The starting design is a 67-residue helical minibinder that lays its first and third helices against its target, a beta-lactamase hydrolase-like protein phosphatase-like domain-containing protein from Alteromonadaceae. Every structure and binding outcome described here is computed, not measured.

Target sequence: MELKQLDDFVYVSGQINKEHVARLAEMGFGHIVCNRPDGEVEDQPGYEQIASEADKYGMSCLYVPIVSSDITATHIRTMSHALKTSKLTLIYCRSGNRSTIMWALCSVAAGEPVDEVIKRARNAGFDVSKALSPFSS

Starting binder: SSEERLERLKDLFRIFVFVLFAAMGLFSEEGFEEAFERAWEAVMNDPDTRRKFEKAFELFEEELEED

The two are predicted to dock like this:
């Protein structure tokens, strides 16, 4: 499990499994957001499997599946609300890329400078400059 | 189809306007919809601006497909 820090409270990773949930609880995480639609690959741990395990540790979960052909303002609104917690939060998808783009859009919507958002994503190993290009000029 | 492409462009443009609206601290859903429709009409009436957004959203979708 490779956790990359995006901001003070938000970390991103690729796909997690049940064993990772126990470790997240030990690290003090209180919230998990899944951006990966169930069934992308045959042996993918499902969202409900992760959520059921997280519930054992008192962690909250949210399912916000992102597909490039079906992203809407409602996804941004939902994700923004989910990220307004003071709890340590893990967001995840397959590699972390979609989750980082969603975090980036939410950060810009919250008033963060676009160049700072791009820099933070890059420090975590992700390039969101194309995704944020409508806001950069 | 060209109708599907235009509808998708409008959906993506709605995300853009929503993010800007939120960043500016503007919090009226009624005000948002009115502002969005005016901005969309302006884009549709300006071929150069429309082309700029079409290119930007192509890049946006390409990045989302990376995994």
């Amino acid at each position: 499990m490779e956790l990359k820090q995006l901001d003070d409270f938000v970390y991103v990773s690729g796909q997690i499994n049940k064993e990772h949930v126990a470790r997240l609880a030990e690290m003090g995480f209180g919230h998990i957001v899944c951006n990966r639609p169930d069934g992308e690959v045959e042996d993918q741990p499902g969202y409900e499997q992760i959520a059921s395990e997280a519930d054992k540790y008192g962690m909250s979960c949210l399912y916000v599946p992102i597909v490039s052909s079906d992203i809407t303002a409602t996804h941004i609104r939902t994700m923004s609300h989910a990220l307004k917690t003071s709890k340590l939060t893990l967001i995840y998808c397959r590699s972390g890329n979609r989750s980082t783009i969603m975090w980036a859009l939410c950060s810009v919507a919250a008033g963060e400078p676009v160049d700072e958002v791009i820099k933070r994503a890059r420090n975590a190993g992700f390039d969101v400059s194309k995704a944020l290009s409508p806001f950069s000029s | 189809s060209s109708e599907e492409r235009l509808e998708r462009l409008k959906d993506l443009f709605r995300i853009f306007v929503f993010v800007l609206f939120a960043a500016m601290g503007l919090f009226s859903e009624e005000g948002f919809e009115e502002a969005f429709e005016r901005a969309w009409e302006a884009v549709m009436n300006d071929p150069d601006t429309r082309r700029k957004f079409e290119k930007a959203f192509e890049l946006f979708e390409e990045e989302l497909e990376e995994d």

Residues numbered above 67 belong to the target, and lower numbers are the binder's unless stated otherwise. On helix 1, R8 hydrogen-bonds to the backbone of target S68 and I71, F18 lies against A73, I76 and R77, and F16, V19 and L20 gather around F135. On helix 3, F60 and L64 cover a hydrophobic patch formed by target I71, I101, L105 and A131, while E63 reaches the backbone of K130 and A131. The terminal D67 pairs with target R98. Each variant is built on, and compared with, the best design so far, called the parent sequence.

The R8F, F57M, L64Y variant shows greatly reduced predicted binding. It cannot be placed reliably on the target, so only the old contacts offer clues. Phenylalanine cannot supply the hydrogen bonds of R8, and tyrosine brings a hydroxyl to where L64 meets target I71 and I101, but the blame cannot be apportioned.

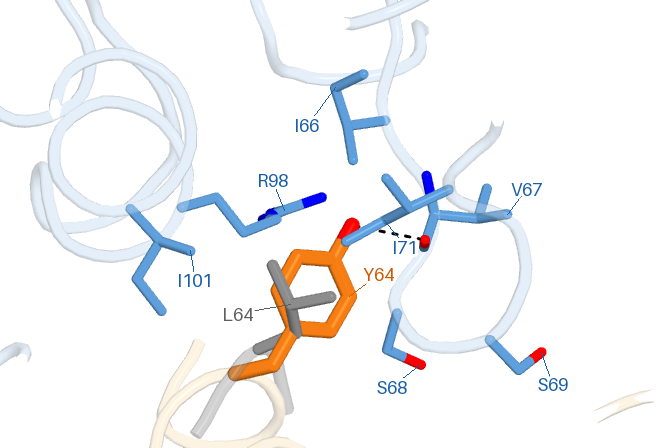
L64Y near target S68, I71, R98 and I101, with the old side chain gray, the new one orange and target residues blue. Here and below, any dashes link polar atoms that lie close in one sampled model; the text follows the consensus of the predictions, so the two can differ.

Compared with the parent sequence, the binder carrying F16L and E65V shows a large loss of predicted affinity. L16 still meets target P134 and F135, though a leucine may cover those rings less well than phenylalanine does. V65 gives up the hydrogen bond to target S68, and R8 loses its own bond to that residue. A new salt bridge from E62 to K130 evidently does not compensate.

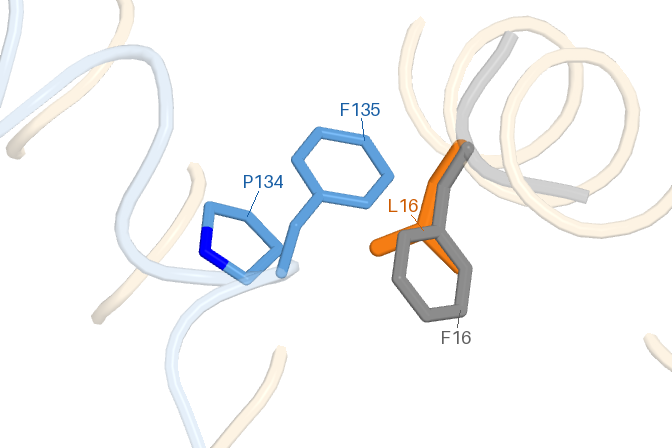
F16L beside target P134 and F135.

Together, E63K, L64A and E66K make the design a far poorer binder in the prediction, and no dependable bound arrangement emerges. E66 hardly engages the target to begin with, so the likelier costs are the hydrogen bonds from E63 to the target backbone and the packing of L64 against I71 and I101, which alanine is probably too short to reproduce.

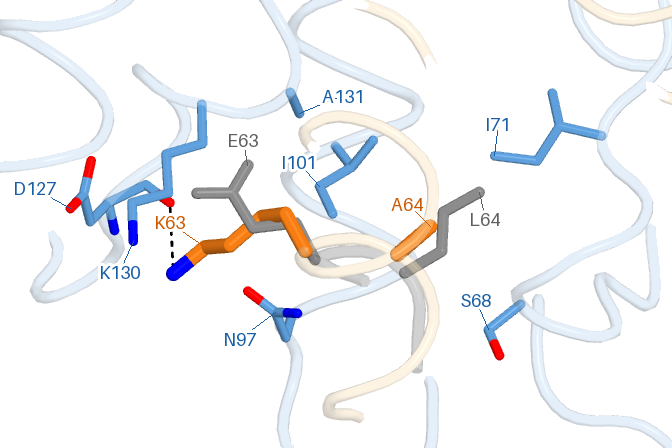
E63K and L64A among target I71, I101, D127, K130 and A131.

Computed affinity following R14H, E63R and L64F turns out lower. Some local changes look attractive: R63 removes a repulsion with target D127 and bonds to its backbone, and F64 extends to target I66, R98 and M102. However, the hydrogen bonds to the K130 and A131 backbone disappear, H14 only grazes A73, and E65 loses its bond to S68. These losses may outweigh the wider packing.

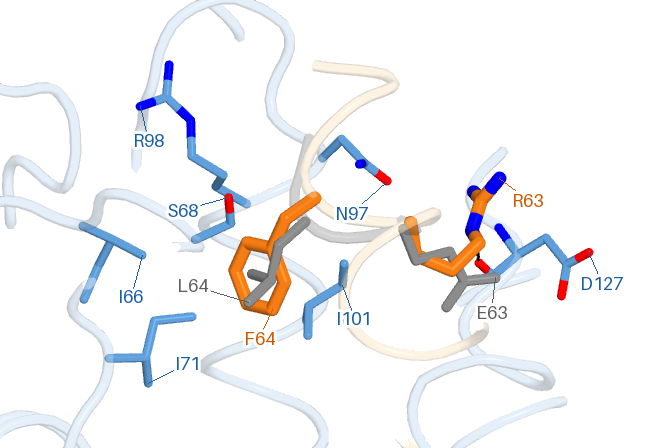
E63R and L64F with target I66, I71, R98, I101 and D127.

The R8Q, F16S, A56I variant shows much weaker predicted binding. Q8 loses the arginine's hydrogen bonds to the target loop and merely brushes S69. S16 keeps contact with F135 but not P134, and a small polar side chain is probably a poor cover for that nonpolar surface. I56 meets P134 as the alanine did.

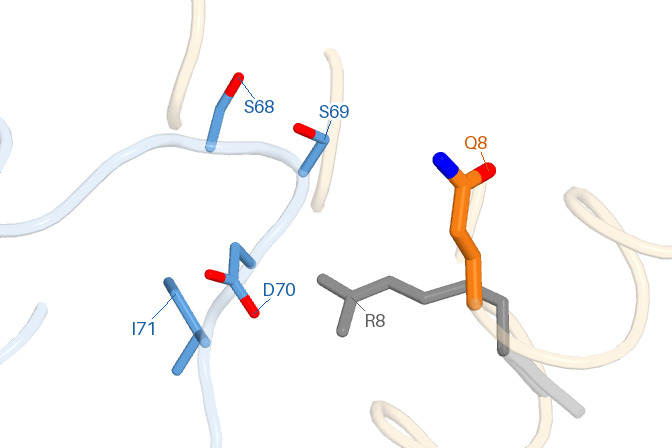
R8Q beside target S68, S69, D70 and I71.

Against the parent sequence, still the starting design, the binder carrying R14L, I15H and F60V shows a steep loss of modelled affinity. Its position on the target is too uncertain to read contacts from. Valine would probably leave a gap where F60 spans target I71, L105 and A131, and histidine puts a polar ring near I71 and T72; either could contribute.

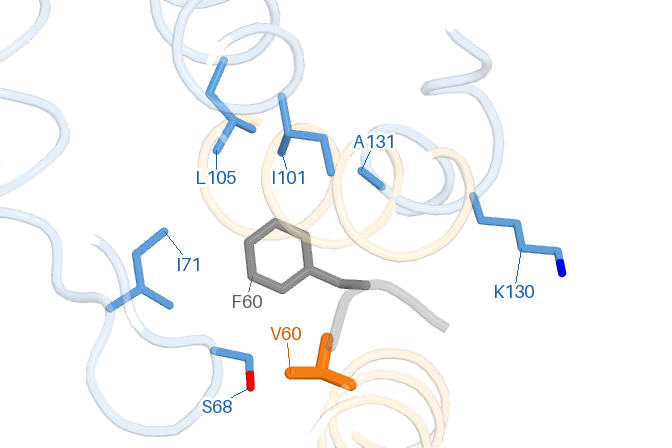
F60V, laid onto the earlier design's pose, among target I71, I101, L105 and A131.

Relative to the parent sequence, I15A, L64M and E66L make a better predicted binder, and all are carried forward. A15 retains target I71 and T72 with less bulk, and the flexible M64 keeps I101 while reaching S69 and R98. L66, like the glutamate, scarcely meets N97. Nearby, R8 gives up its bond to S68 and gains a salt bridge with D70, and D11 settles against T72. The binder may be seating differently on this loop, though no single mutation can take the credit.

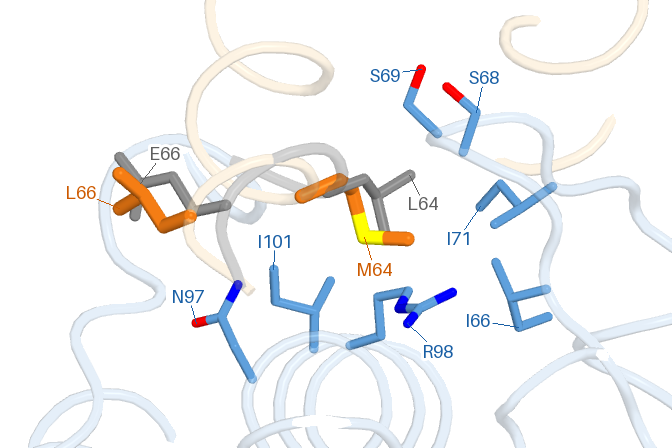
L64M and E66L near target S69, I71, N97, R98 and I101.

Predicted affinity following R8K, R14E and A23V is lower than that of the new parent sequence. K8 touches target S69 but loses both the hydrogen bond to it and the salt bridge with D70. E14 still rests on A73. V23 adds contact with V108 but loses the main-chain hydrogen bond to A109, perhaps because a branched side chain holds the backbones apart.

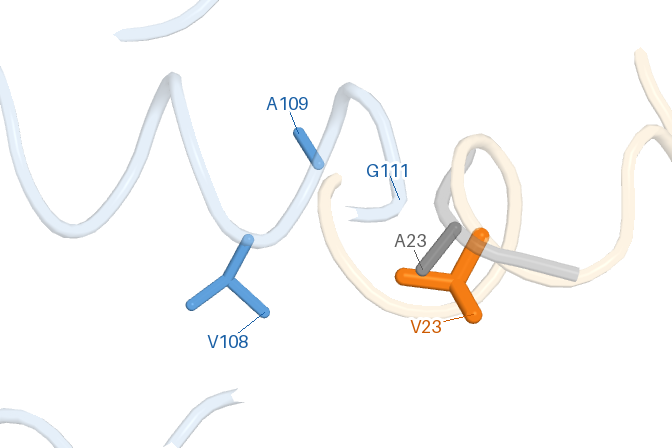
A23V beside target V108, A109 and G111.

The R8G, L12M, L20I variant shows reduced binding in the prediction. M12 and I20 keep their predecessors' partners, target I71 and F135. Glycine, however, abandons S69 and D70, and D11 comes away from T72. Losing the arginine is the most visible explanation, and glycine may also loosen the helix.

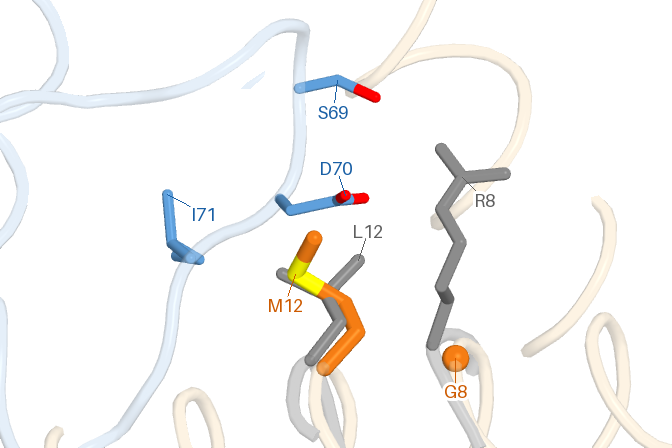
R8G and L12M along target S69, D70 and I71.

In comparison to the parent sequence, the binder carrying E61I and E63Q shows a gain in predicted affinity and takes its place. E63 holds a negative charge close to target D127. The neutral Q63 instead hydrogen-bonds to that aspartate, keeps the bonds to the K130 and A131 backbone, and adds the backbone of D127 and S129. An amide both donates and accepts hydrogen bonds, which plausibly suits this site. I61 lies against S69 as the glutamate did, and may also contribute.

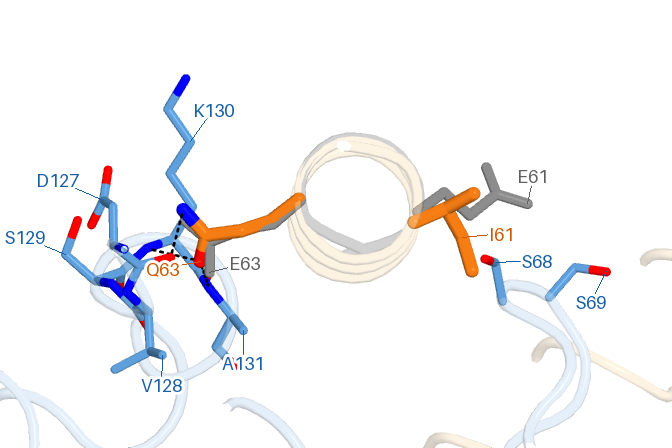
E63Q and E61I with target S69, D127, S129, K130 and A131.

Introducing L12I, F18Q and I61Q makes the design a poorer predicted binder. Both glutamines find hydrogen bonds, Q18 to target R77 and the A73 backbone and Q61 to S69, while I12 stays on I71. But position 18 no longer reaches I76. Surface hydrogen bonds compete with water, and may not repay the lost hydrophobic contact.

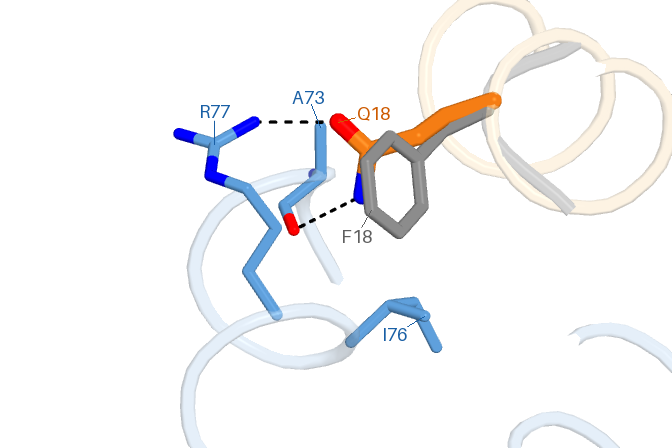
F18Q against target A73, I76 and R77.

Modelled affinity following D11N, F18L and A22L turns out higher, and this variant becomes the parent sequence. N11 keeps the contact with target T72 while removing a negative charge close to D70. L18 preserves the packing against A73, I76 and R77, so an aromatic ring appears unnecessary there, and L22 offers A109 a larger nonpolar side chain. Charge relief and better packing are both plausible causes, and cannot be separated here.

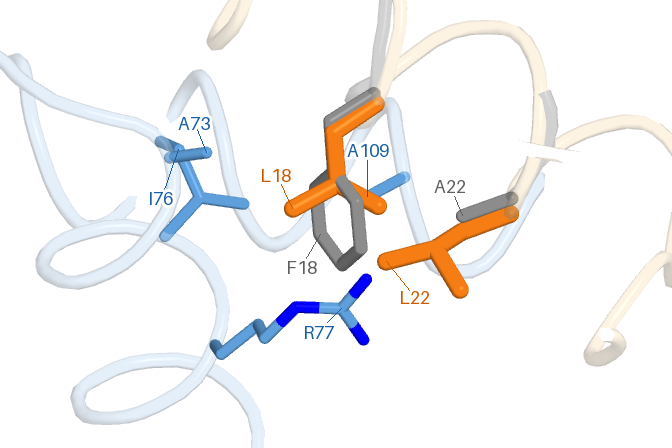
F18L and A22L with target A73, I76, R77 and A109.

The E7R, F21Y, D67N variant shows essentially unchanged predicted binding and is not kept. Positions 7 and 21 have no lasting contact with the target before or after. N67 stays against R94 but loses the hydrogen bond to S95 and the salt bridge with R98, while N11 gains a bond to D70. The terminal interactions may be worth little, as is common at a mobile chain end.

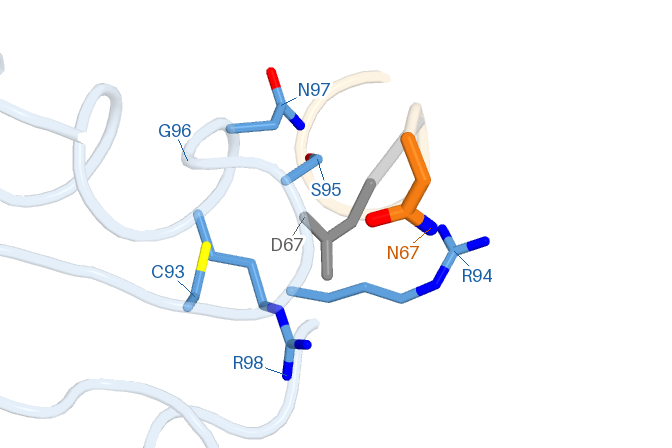
D67N beside the target segment from C93 to R98.

Next to the parent sequence, the binder carrying R8K and D67N shows no appreciable change in computed affinity, so the parent sequence stands. This time K8 lies against target S69 and D70 and forms a salt bridge with the aspartate, suggesting that lysine can serve here when it reaches that partner. N67 only skims R94 and S95, again at little apparent cost.

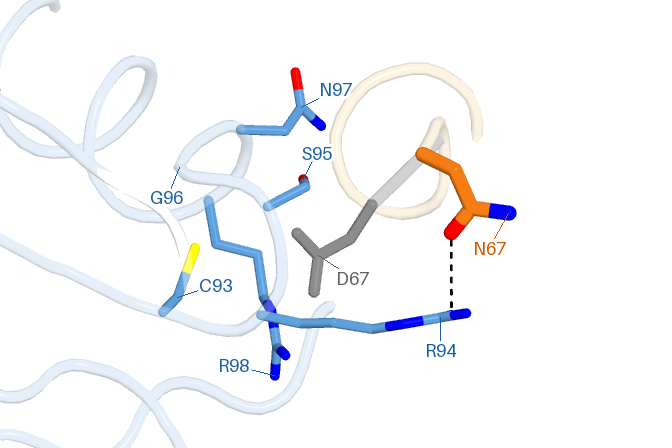
D67N with target R94, S95 and R98.

Relative to the parent sequence, L59T, E65D and D67N yield a poorer predicted binder. T59 still meets target K130, D65 gains a hydrogen bond to S69, and N67 keeps the one to S95 while leaving R94 and R98. On helix 1, R8, N11 and L12 lose contact with S69, T72 and I71, respectively. Since D67N is tolerated in other variants, suspicion falls on threonine and aspartate, both weaker helix formers than the residues they replace, but the contacts do not settle it.

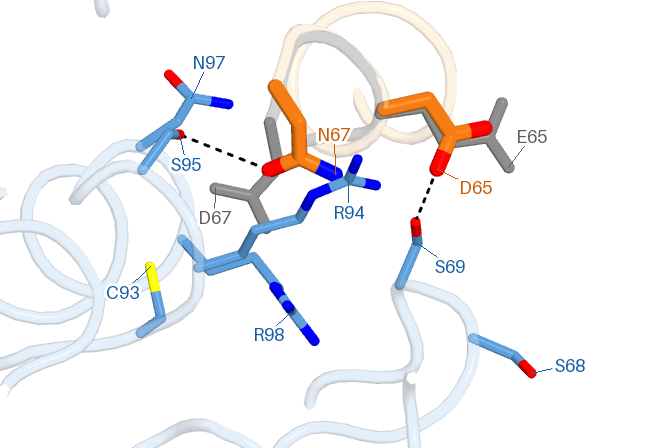
D67N and E65D near target S68, S69, R94, S95 and R98.

Expected affinity following F60Q, I61Y and L66H turns out far lower. Q60 retains only target A131, leaving I71, I101 and L105, and Q63 loses its bond to the D127 side chain. Y61 remains on S69, and H66 stays at the fringe of the interface. Taking the phenyl ring off the hydrophobic patch is the likeliest cause, in keeping with the variant containing F60V.

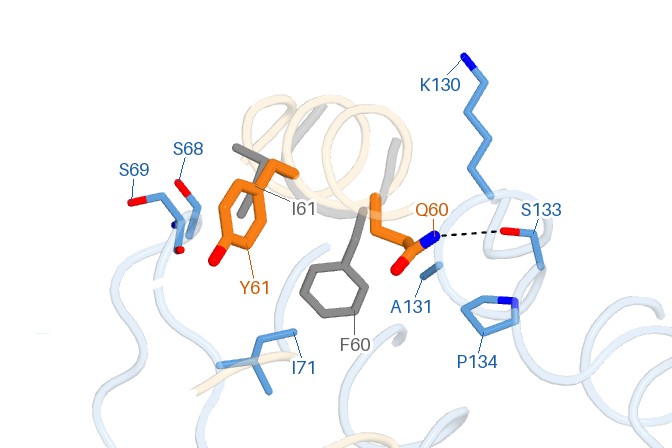
F60Q and I61Y with target S69, I71, K130 and A131.

The best design overall therefore carries D11N, I15A, F18L, A22L, E61I, E63Q, L64M and E66L. It is predicted to bind far better than the starting design, with a confidently modelled interface.

Final binder: SSEERLERLKNLFRAFVLVLFLAMGLFSEEGFEEAFERAWEAVMNDPDTRRKFEKAFELFIEQMELD

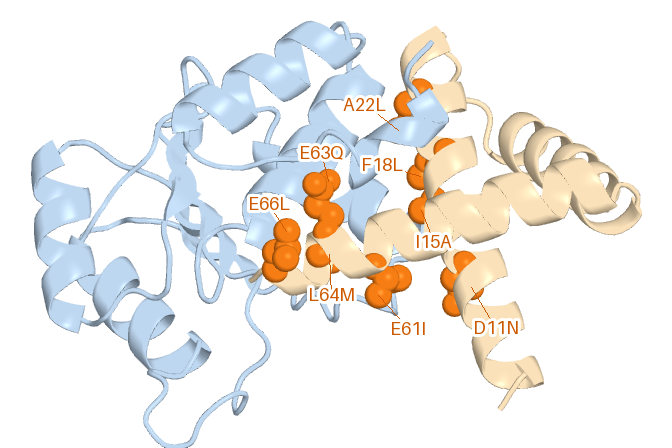
The final complex, with the target pale blue, the binder pale orange and side chains that differ from the start as orange spheres.

For this target, the predictions favor a hydrophobic core with carefully matched polar edges, although each preference is inferred from mutations made in groups. On helix 3, that means phenylalanine at 60 and a flexible nonpolar residue such as methionine at 64, together covering target I71, I101 and L105. On helix 1, it means F16, V19 and L20 around target F135, leucines at 18 and 22 against I76 and A109, and small residues at 15 and 23. At the edges, the predictions favor a positive charge at 8 that can reach target D70, and neutral amides at 11 and 63, with Q63 bonding along the stretch from D127 to A131. The terminal charge at 67 appears dispensable. They disfavor acids beside target D70 or D127, basic residues at 63, polar residues at 16, 18 or 60, and small side chains at 8, 60 or 64.